# Antibody Fv variants against an Actinomycetes glutaredoxin

Target, glutaredoxin from Actinomycetes: MGEIVVYSADWCGDCRRAKAWFRENGVPFTEVDVEHDEVARERAVGIAGGRKNIPVVVLADGTVLVEPTNTQLASAIAVEG

Starting Fv, numbered sequentially along each chain: VH: QVQLQESGPGLVKPSETLSLTCTVSGFSTSFPAWHWVRQAPGKGLEWLGVIKHFGSTEYNTPFTSRLTISVDTSKNQFSLKLSSVTAADTAVYYCARHGPGNDIHWGQGTLVTVSS VL: EIVLTQSPDFQSVTPKEKVTITCRASQSVLNYLHWYQQKPDQSPKLLIKHASELMSGIPSRFSGSGSGTDFTLTINSLEAEDAATYYCQQIWTDAWTFGQGTKLEIK

Folding the sequences together gives this model.
């Protein structure tokens, strides 16, 4: 299984909420800062189909979620698991 | 230099819709997050809602049925509409930007009075 | 919803005294808490971001401390120009909340 990757920025409350959900549910992830890393920012936009919305969450199976709610995260993780 | 300026009618009749526009210079309204906050005379700050990148919105619960926040990136503006107003909606209305580094930039505020 | 409760609501203070204002959050906001000063007919002015980072141009007599749920704004030697209302704000969520405000007046 690959790892979950979360593209985020420190000003983003939805990013903090999503990361907190993963932590509270024991789901490991790698955070990628898109504020201070232009290459990472461009990659996140590309993954999101040109959308600049964050967080961009890439699940272990490659599924991409853009600005997911906690319900959407729970549903996606349950399917994966 | 980021500057935010609220504009709109200063007087609105009860039951009508309050409409305000925030004009932004220095940064594009397409990114990152744009808020409305109000303050009734002699009262504290009350968060109304936010529009985040490309139309994602969140509203304070008491306002979900009456409030619409929108953005017009071609004019570099974002707007507030609050329907069915009463005297309780009389307040100074502020627009604000939540930007990188968690800096918050505030407009000057505009007083809106709801009176017949 | 994250509720912020400030204490006191109002304080009448003598110049040069130390003033302490507290803000308690209903759940942890880590250090995602800002402090504002607001004078009559003005926009809120950001004093301190991230609980303890003093903004440029703000006098060093202002300081902030705390994390999690308990936060403090301190004015070490109050000056007459510091008479204002002070607000805490959490930015942990995109749905901001503010404390109810603390009004400081000069005796």

All structures and binding changes described here are computational predictions, not laboratory measurements.

## Step 1. Light Tyr32Trp

Light Tyr32Trp, in CDR-L1, is predicted to impair binding severely. The baseline tyrosine lies against target Arg16, whereas the tryptophan variant has no reliable placement on the target. The larger ring may not fit beside the arginine.

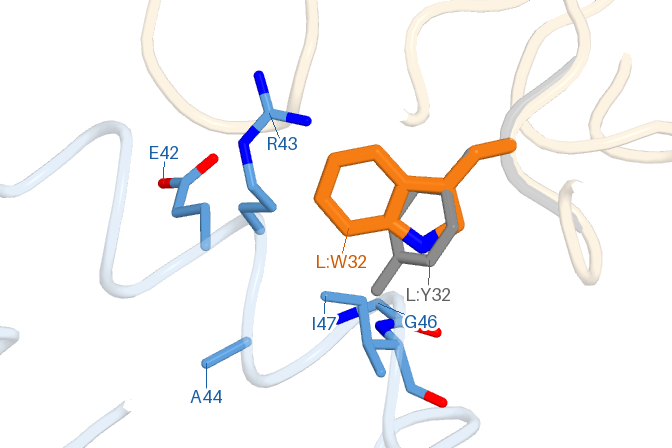
Light Tyr32Trp (old side chain gray, new orange) near target Glu42, Arg43 and Ile47 (blue), with the old binder overlaid on the new pose. Throughout, dashed lines are the polar contacts of just the one model drawn; the description keeps to bonds found in a majority of the models.

## Step 2. Light Tyr32Ile

Light Tyr32Ile also gives a much poorer predicted binder. A branched aliphatic group replaces the ring against target Arg16, and the docking becomes uncertain. Together with step 1, this suggests that the site needs a flat ring of moderate size more than general hydrophobicity.

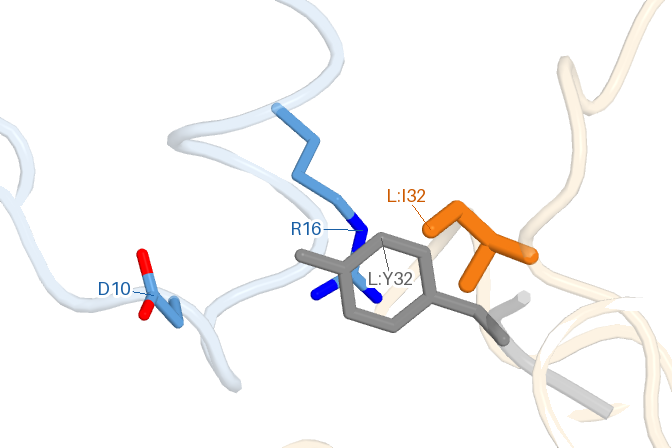
Light Tyr32Ile with target Asp10 and Arg16.

## Step 3. Light Asp94His

With light Asp94His, in CDR-L3, predicted binding is essentially unchanged. The aspartate hydrogen-bonds to the backbone of target Gly13 and Asp14, but sits near the negative charge of Asp14. Histidine removes that repulsion, keeps the Gly13 bond and reaches target Trp11. Loss of the Asp14 bond and of heavy His98 packing against Trp11 may offset these gains. The baseline keeps aspartate.

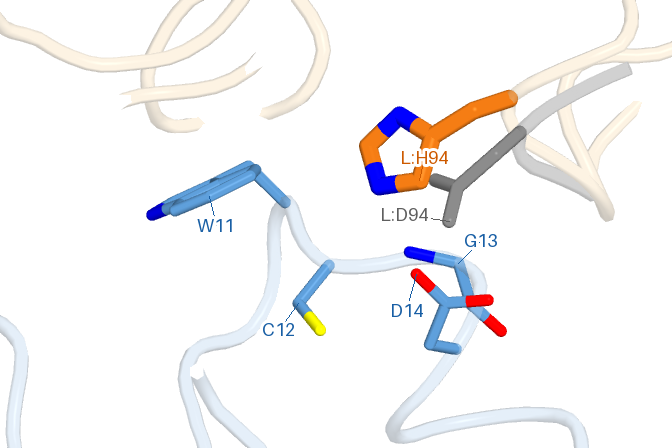
Light Asp94His with target Trp11, Cys12, Gly13 and Asp14.

## Step 4. Heavy Gly99Leu

Heavy Gly99Leu, in CDR-H3, comes out about level in the prediction and is not kept. Glycine and leucine both only graze target Trp11, so the added side chain appears to find little surface to bury.

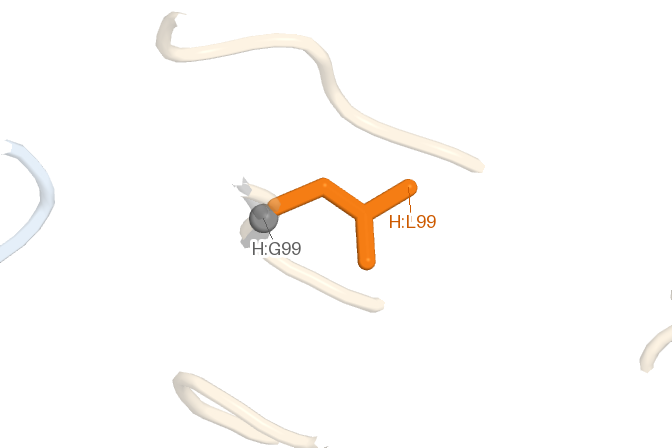
Heavy Gly99Leu, with the old binder overlaid on the new pose and no target residue near enough to draw.

## Step 5. Heavy His98Trp

Heavy His98Trp is computed to be unfavorable. This CDR-H3 histidine rests against target Trp11, and with tryptophan in its place the complex is no longer modelled with confidence. A second indole may be too bulky here.

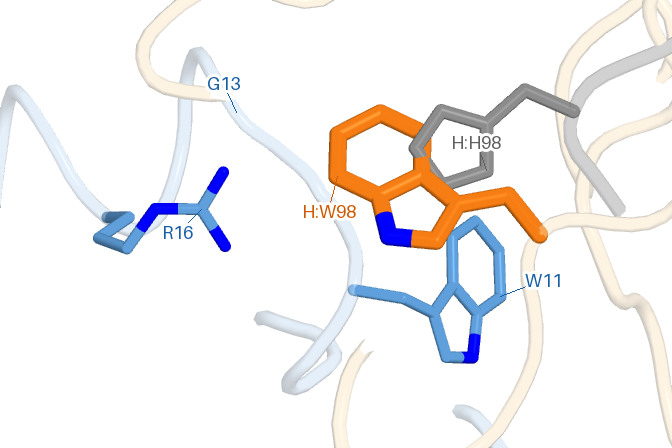
Heavy His98Trp with target Trp11, Gly13 and Arg16.

## Step 6. Heavy His98Glu

Heavy His98Glu leaves predicted binding about the same, and histidine stays. Glutamate preserves the contact with target Trp11 and adds a salt bridge to target Arg16. Heavy Phe54 reaches target Arg41 and the heavy Gly101 backbone bonds to target Asp10, while heavy Pro32 loses Trp11. The cost of partly burying a carboxylate may cancel the new interactions.

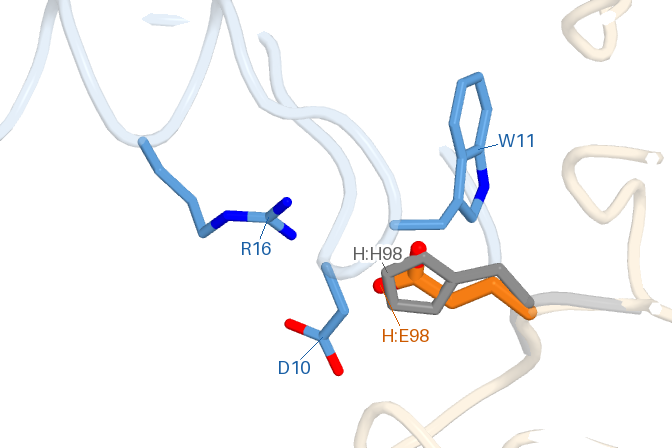
Heavy His98Glu with target Asp10, Trp11 and Arg16, the old binder overlaid on the new pose.

## Step 7. Heavy His98Leu and light Asp94Tyr

When heavy His98Leu is combined with light Asp94Tyr, predicted binding is greatly reduced. The original residues contact target Trp11 and the Gly13–Asp14 backbone, respectively, while the variant has no dependable binding mode. More hydrophobic side chains may suit this partly polar patch poorly, but the effects of the edits cannot be separated.

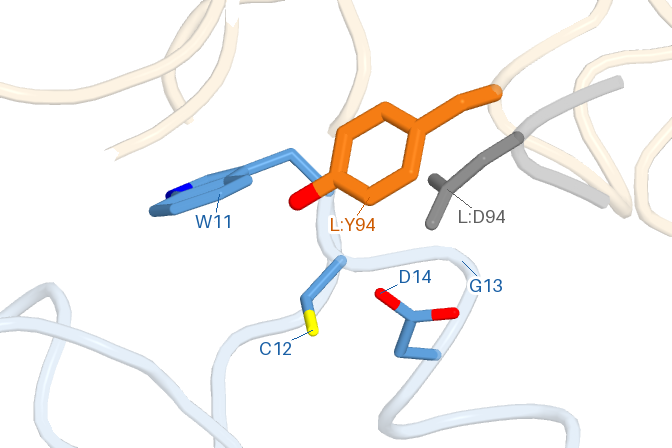
Light Asp94Tyr with target Trp11, Cys12, Gly13 and Asp14.

## Step 8. Heavy Lys52Asn and Phe54Asp

The CDR-H2 pair heavy Lys52Asn and Phe54Asp comes out behind in the prediction. In the baseline, heavy Lys52 forms a salt bridge with target Asp14, and heavy Phe54 leans on target Lys52. Removing both the positive charge and the ring leaves the placement uncertain, and either edit could be responsible.

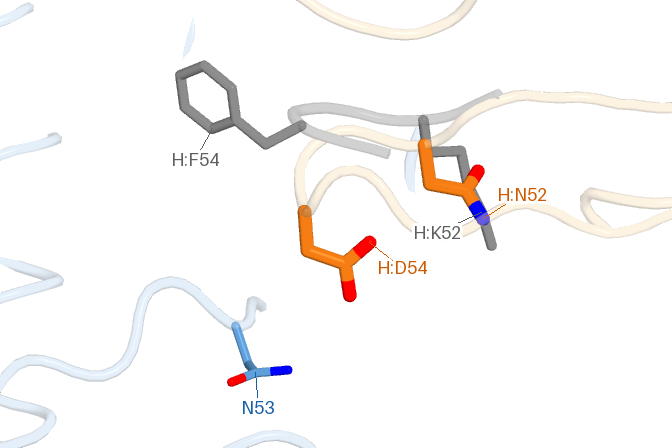
Heavy Lys52Asn and Phe54Asp with target Asn53, the old binder overlaid on the new pose.

## Step 9. Heavy Pro100Lys

Heavy Pro100Lys, in CDR-H3, is predicted to improve binding and enters the baseline. Proline touches target Glu35, whereas lysine forms a salt bridge with target Asp33 and lies against His36. Heavy Arg97 now pairs with target Glu35, and heavy His98 and Gly101 gain hydrogen bonds to target Asp10.

Target Asp14 loses its salt bridge with heavy Lys52 but is also no longer close to the like charge of light Asp94. A flexible cation probably suits the acidic patch around target Asp33, and removing proline may let the loop settle against it.

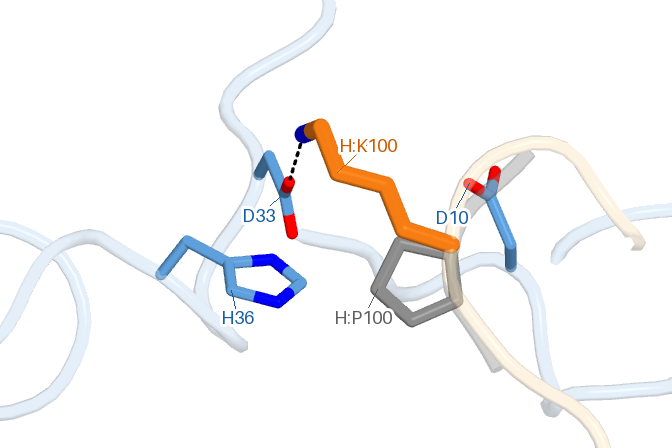
Heavy Pro100Lys with target Asp10, Asp33 and His36, the old binder overlaid on the new pose.

## Step 10. Heavy Asn102Asp

Heavy Asn102Asp, in CDR-H3, is a poorer predicted binder than the new baseline. Asparagine only brushes target Asp10 and Arg16, while aspartate forms a salt bridge with Arg16. Heavy Ser30 and Phe31 gain contacts, but heavy Pro32 and His53 lose target Trp11, and heavy Phe54 loses target Asn53. The lost packing, perhaps with repulsion from Asp10, seems to outweigh the new ion pair.

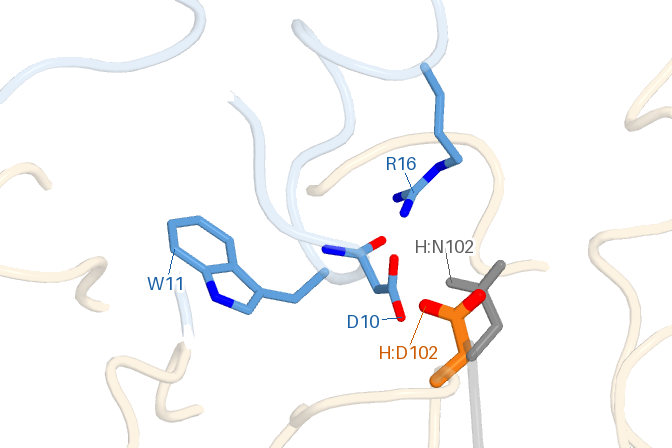
Heavy Asn102Asp with target Asp10, Trp11 and Arg16.

## Step 11. Light Asp94Pro

Light Asp94Pro is computed to be strongly unfavorable. In the current baseline, the aspartate bonds to the target Gly13 backbone and pairs with target Arg16. A proline side chain can do neither and may distort CDR-L3, which could explain why no well-defined complex emerges.

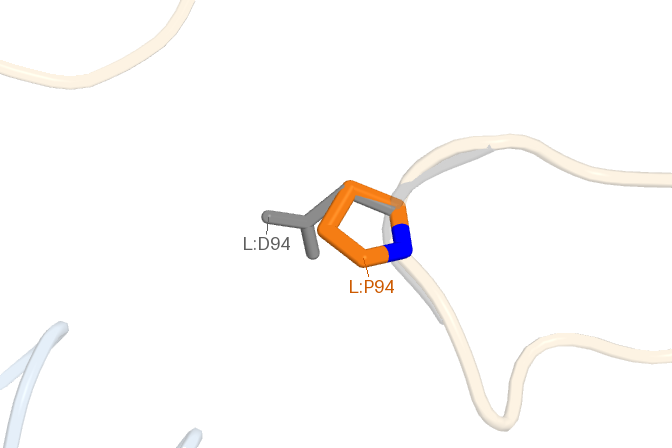
Light Asp94Pro, with the old binder overlaid on the new pose and no target residue within drawing range.

## Step 12. Heavy Phe54Tyr and Gly101Ala

Heavy Phe54Tyr and Gly101Ala together come out ahead in the prediction, and both are carried forward. Tyrosine packs against target Lys52 and Asn53 as phenylalanine does, and alanine keeps the backbone hydrogen bond to target Asp10. Heavy His98 loses its bond to the Asp10 backbone. These contacts do not explain the gain, and neither edit can be credited alone.

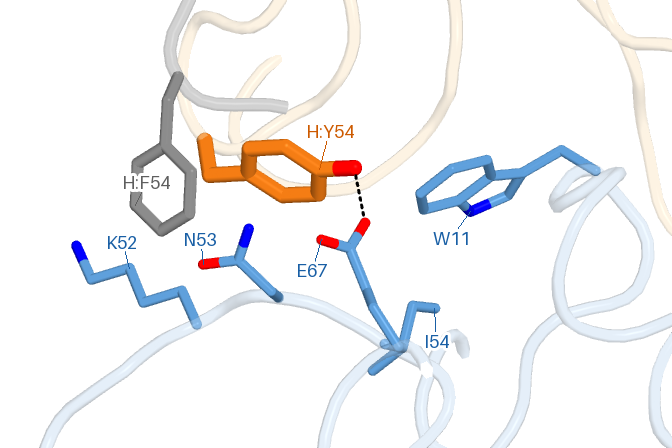
Heavy Phe54Tyr with target Trp11, Lys52, Asn53, Ile54 and Glu67.

## Step 13. Heavy His53Met

Predicted binding is reduced by heavy His53Met, in CDR-H2. Methionine keeps the histidine's contact with target Trp11 and extends to target Ile54. The added hydrophobic contact apparently does not make up for losing a flat ring that can form hydrogen bonds.

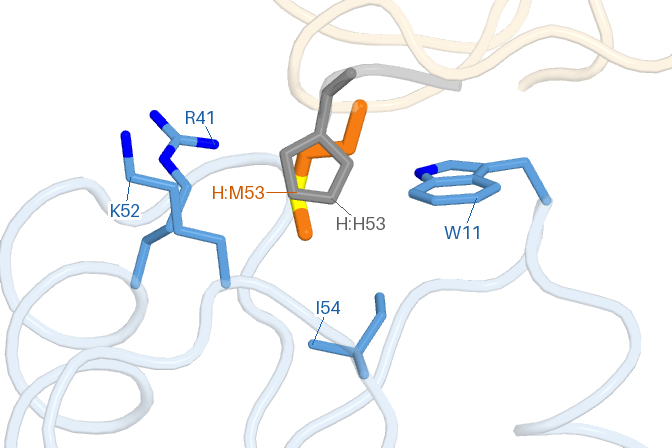
Heavy His53Met with target Trp11, Arg41, Lys52 and Ile54.

## Step 14. Heavy His98Tyr

Heavy His98Tyr falls far behind in the prediction. Tyrosine still meets target Trp11, and heavy Lys52 regains its salt bridge to target Asp14. However, heavy Arg97 loses target Glu35, heavy Ala101 loses target Asp10, and light Trp92 loses target Arg17, while light Asp94 again lies near Asp14. The larger ring probably displaces the surrounding loops.

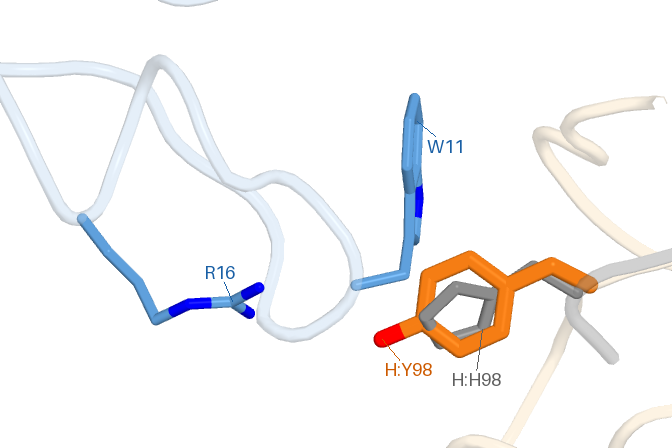
Heavy His98Tyr with target Trp11 and Arg16, the old binder overlaid on the new pose.

## Step 15. Heavy Phe31Tyr

Heavy Phe31Tyr, in CDR-H1, is predicted to impair binding. Phenylalanine nestles among target Trp11, Val34, Glu35 and Arg41. Tyrosine gains a backbone hydrogen bond to Trp11 but packs only against Arg41, suggesting that its hydroxyl is hard to accommodate in this pocket.

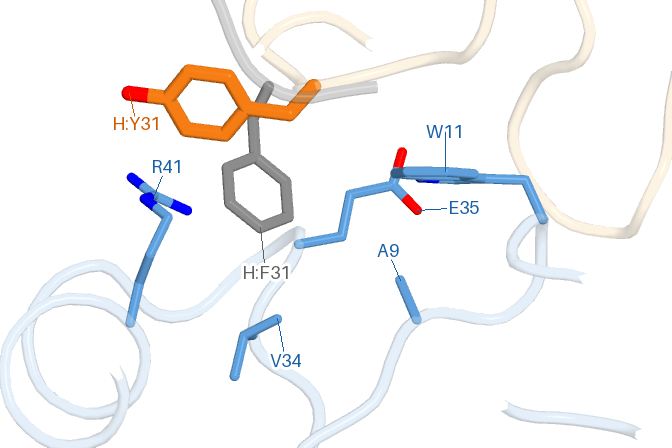
Heavy Phe31Tyr with target Ala9, Trp11, Val34, Glu35 and Arg41.

## Step 16. Heavy Lys100Tyr and light Tyr32Trp

Heavy Lys100Tyr with light Tyr32Trp yields a far poorer predicted binder. The new rings keep the respective contacts with target His36 and Arg16, and heavy Asn102 gains a hydrogen bond to Arg16. Yet the salt bridge from heavy Arg97 to target Glu35 disappears, and light Asp94 approaches target Asp14. Steps 1 and 9 suggest that both the light-chain tryptophan and the lost charge could contribute.

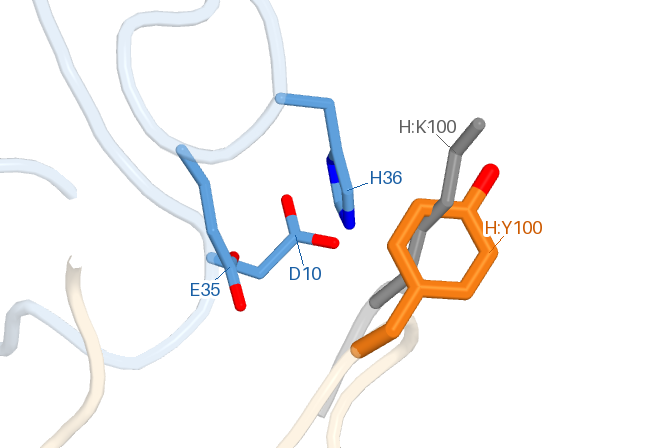
Heavy Lys100Tyr with target Asp10, Glu35 and His36.

## Step 17. Heavy Phe31Trp and Tyr54Trp

The combination of heavy Phe31Trp and Tyr54Trp is computed to be unfavorable. Heavy Trp31 bonds through its backbone to target Trp11 and shifts its packing from target Trp11 and Glu35 toward target Lys52 and Ile54. Heavy Trp54 gives up target Lys52 and Asn53 without finding a stable partner, and light Asp94 loses its salt bridge to target Arg16. The enlarged rings may compete for space.

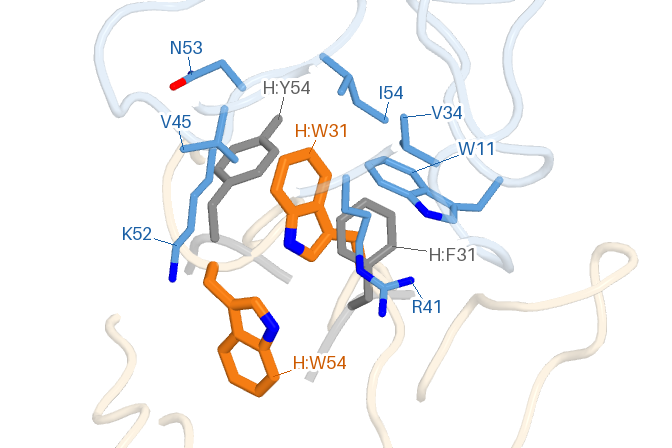
Heavy Phe31Trp and Tyr54Trp with target Trp11, Val34, Arg41, Lys52, Asn53 and Ile54.

## Step 18. Heavy Pro32Gly

With heavy Pro32Gly, in CDR-H1, predicted binding is improved, and the edit is kept. Neither residue makes more than marginal contact with target Trp11, but neighboring heavy Phe31 now also reaches target Ala9. The benefit is probably indirect, with a freer backbone letting that ring seat more fully.

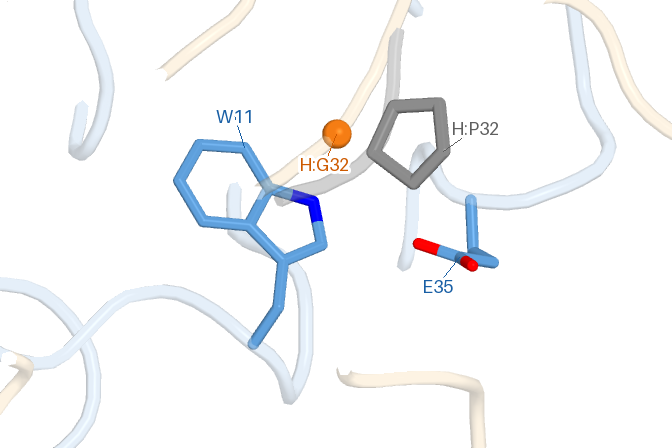
Heavy Pro32Gly with target Trp11 and Glu35.

## Final design and predicted preferences

The best design carries heavy Pro32Gly, Phe54Tyr, Pro100Lys and Gly101Ala, with the light chain unchanged. It is a far better predicted binder than the starting Fv, and its interface is modelled with confidence.

Final Fv: VH: QVQLQESGPGLVKPSETLSLTCTVSGFSTSFGAWHWVRQAPGKGLEWLGVIKHYGSTEYNTPFTSRLTISVDTSKNQFSLKLSSVTAADTAVYYCARHGKANDIHWGQGTLVTVSS VL: EIVLTQSPDFQSVTPKEKVTITCRASQSVLNYLHWYQQKPDQSPKLLIKHASELMSGIPSRFSGSGSGTDFTLTINSLEAEDAATYYCQQIWTDAWTFGQGTKLEIK

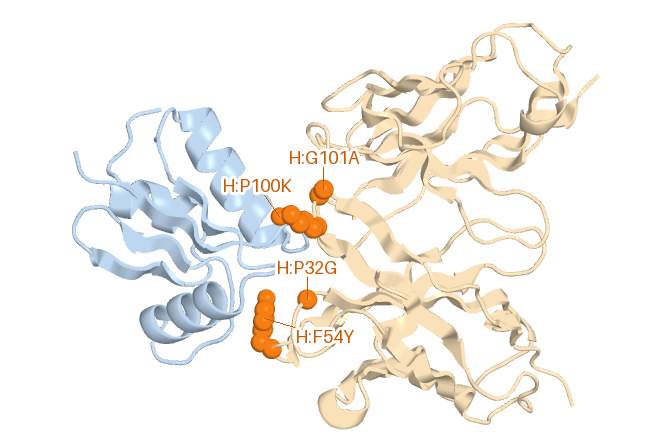
The final complex, with the target pale blue, the binder pale orange and side chains that differ from the start as orange spheres.

The predictions favor a close fit around target Trp11, supplied by heavy Phe31, Ala33, Lys52, His53 and His98. On the heavy chain, phenylalanine is preferred at 31, a flexible glycine at 32 and histidine at 53, while 98 accepts histidine or, in the starting design, glutamate. Target Asp33 and Glu35 are matched by the positive charges of heavy Lys100 and Arg97. Heavy Tyr54 and Ala101 are favored as a pair: in the final model, the tyrosine lies against target Lys52 and Asn53 and hydrogen-bonds to Glu67, and the alanine backbone bonds to target Asp10.

Target Arg16 anchors the light chain through the rings of light Tyr32 and Trp92, the backbones of light Ile91 and Trp92, and the charge of light Asp94. The predictions disfavor larger rings at heavy 31 and 98, tryptophan or isoleucine at light 32, proline at light 94 and aspartate at heavy 102. They favor preserving the existing packing over adding an isolated contact or salt bridge.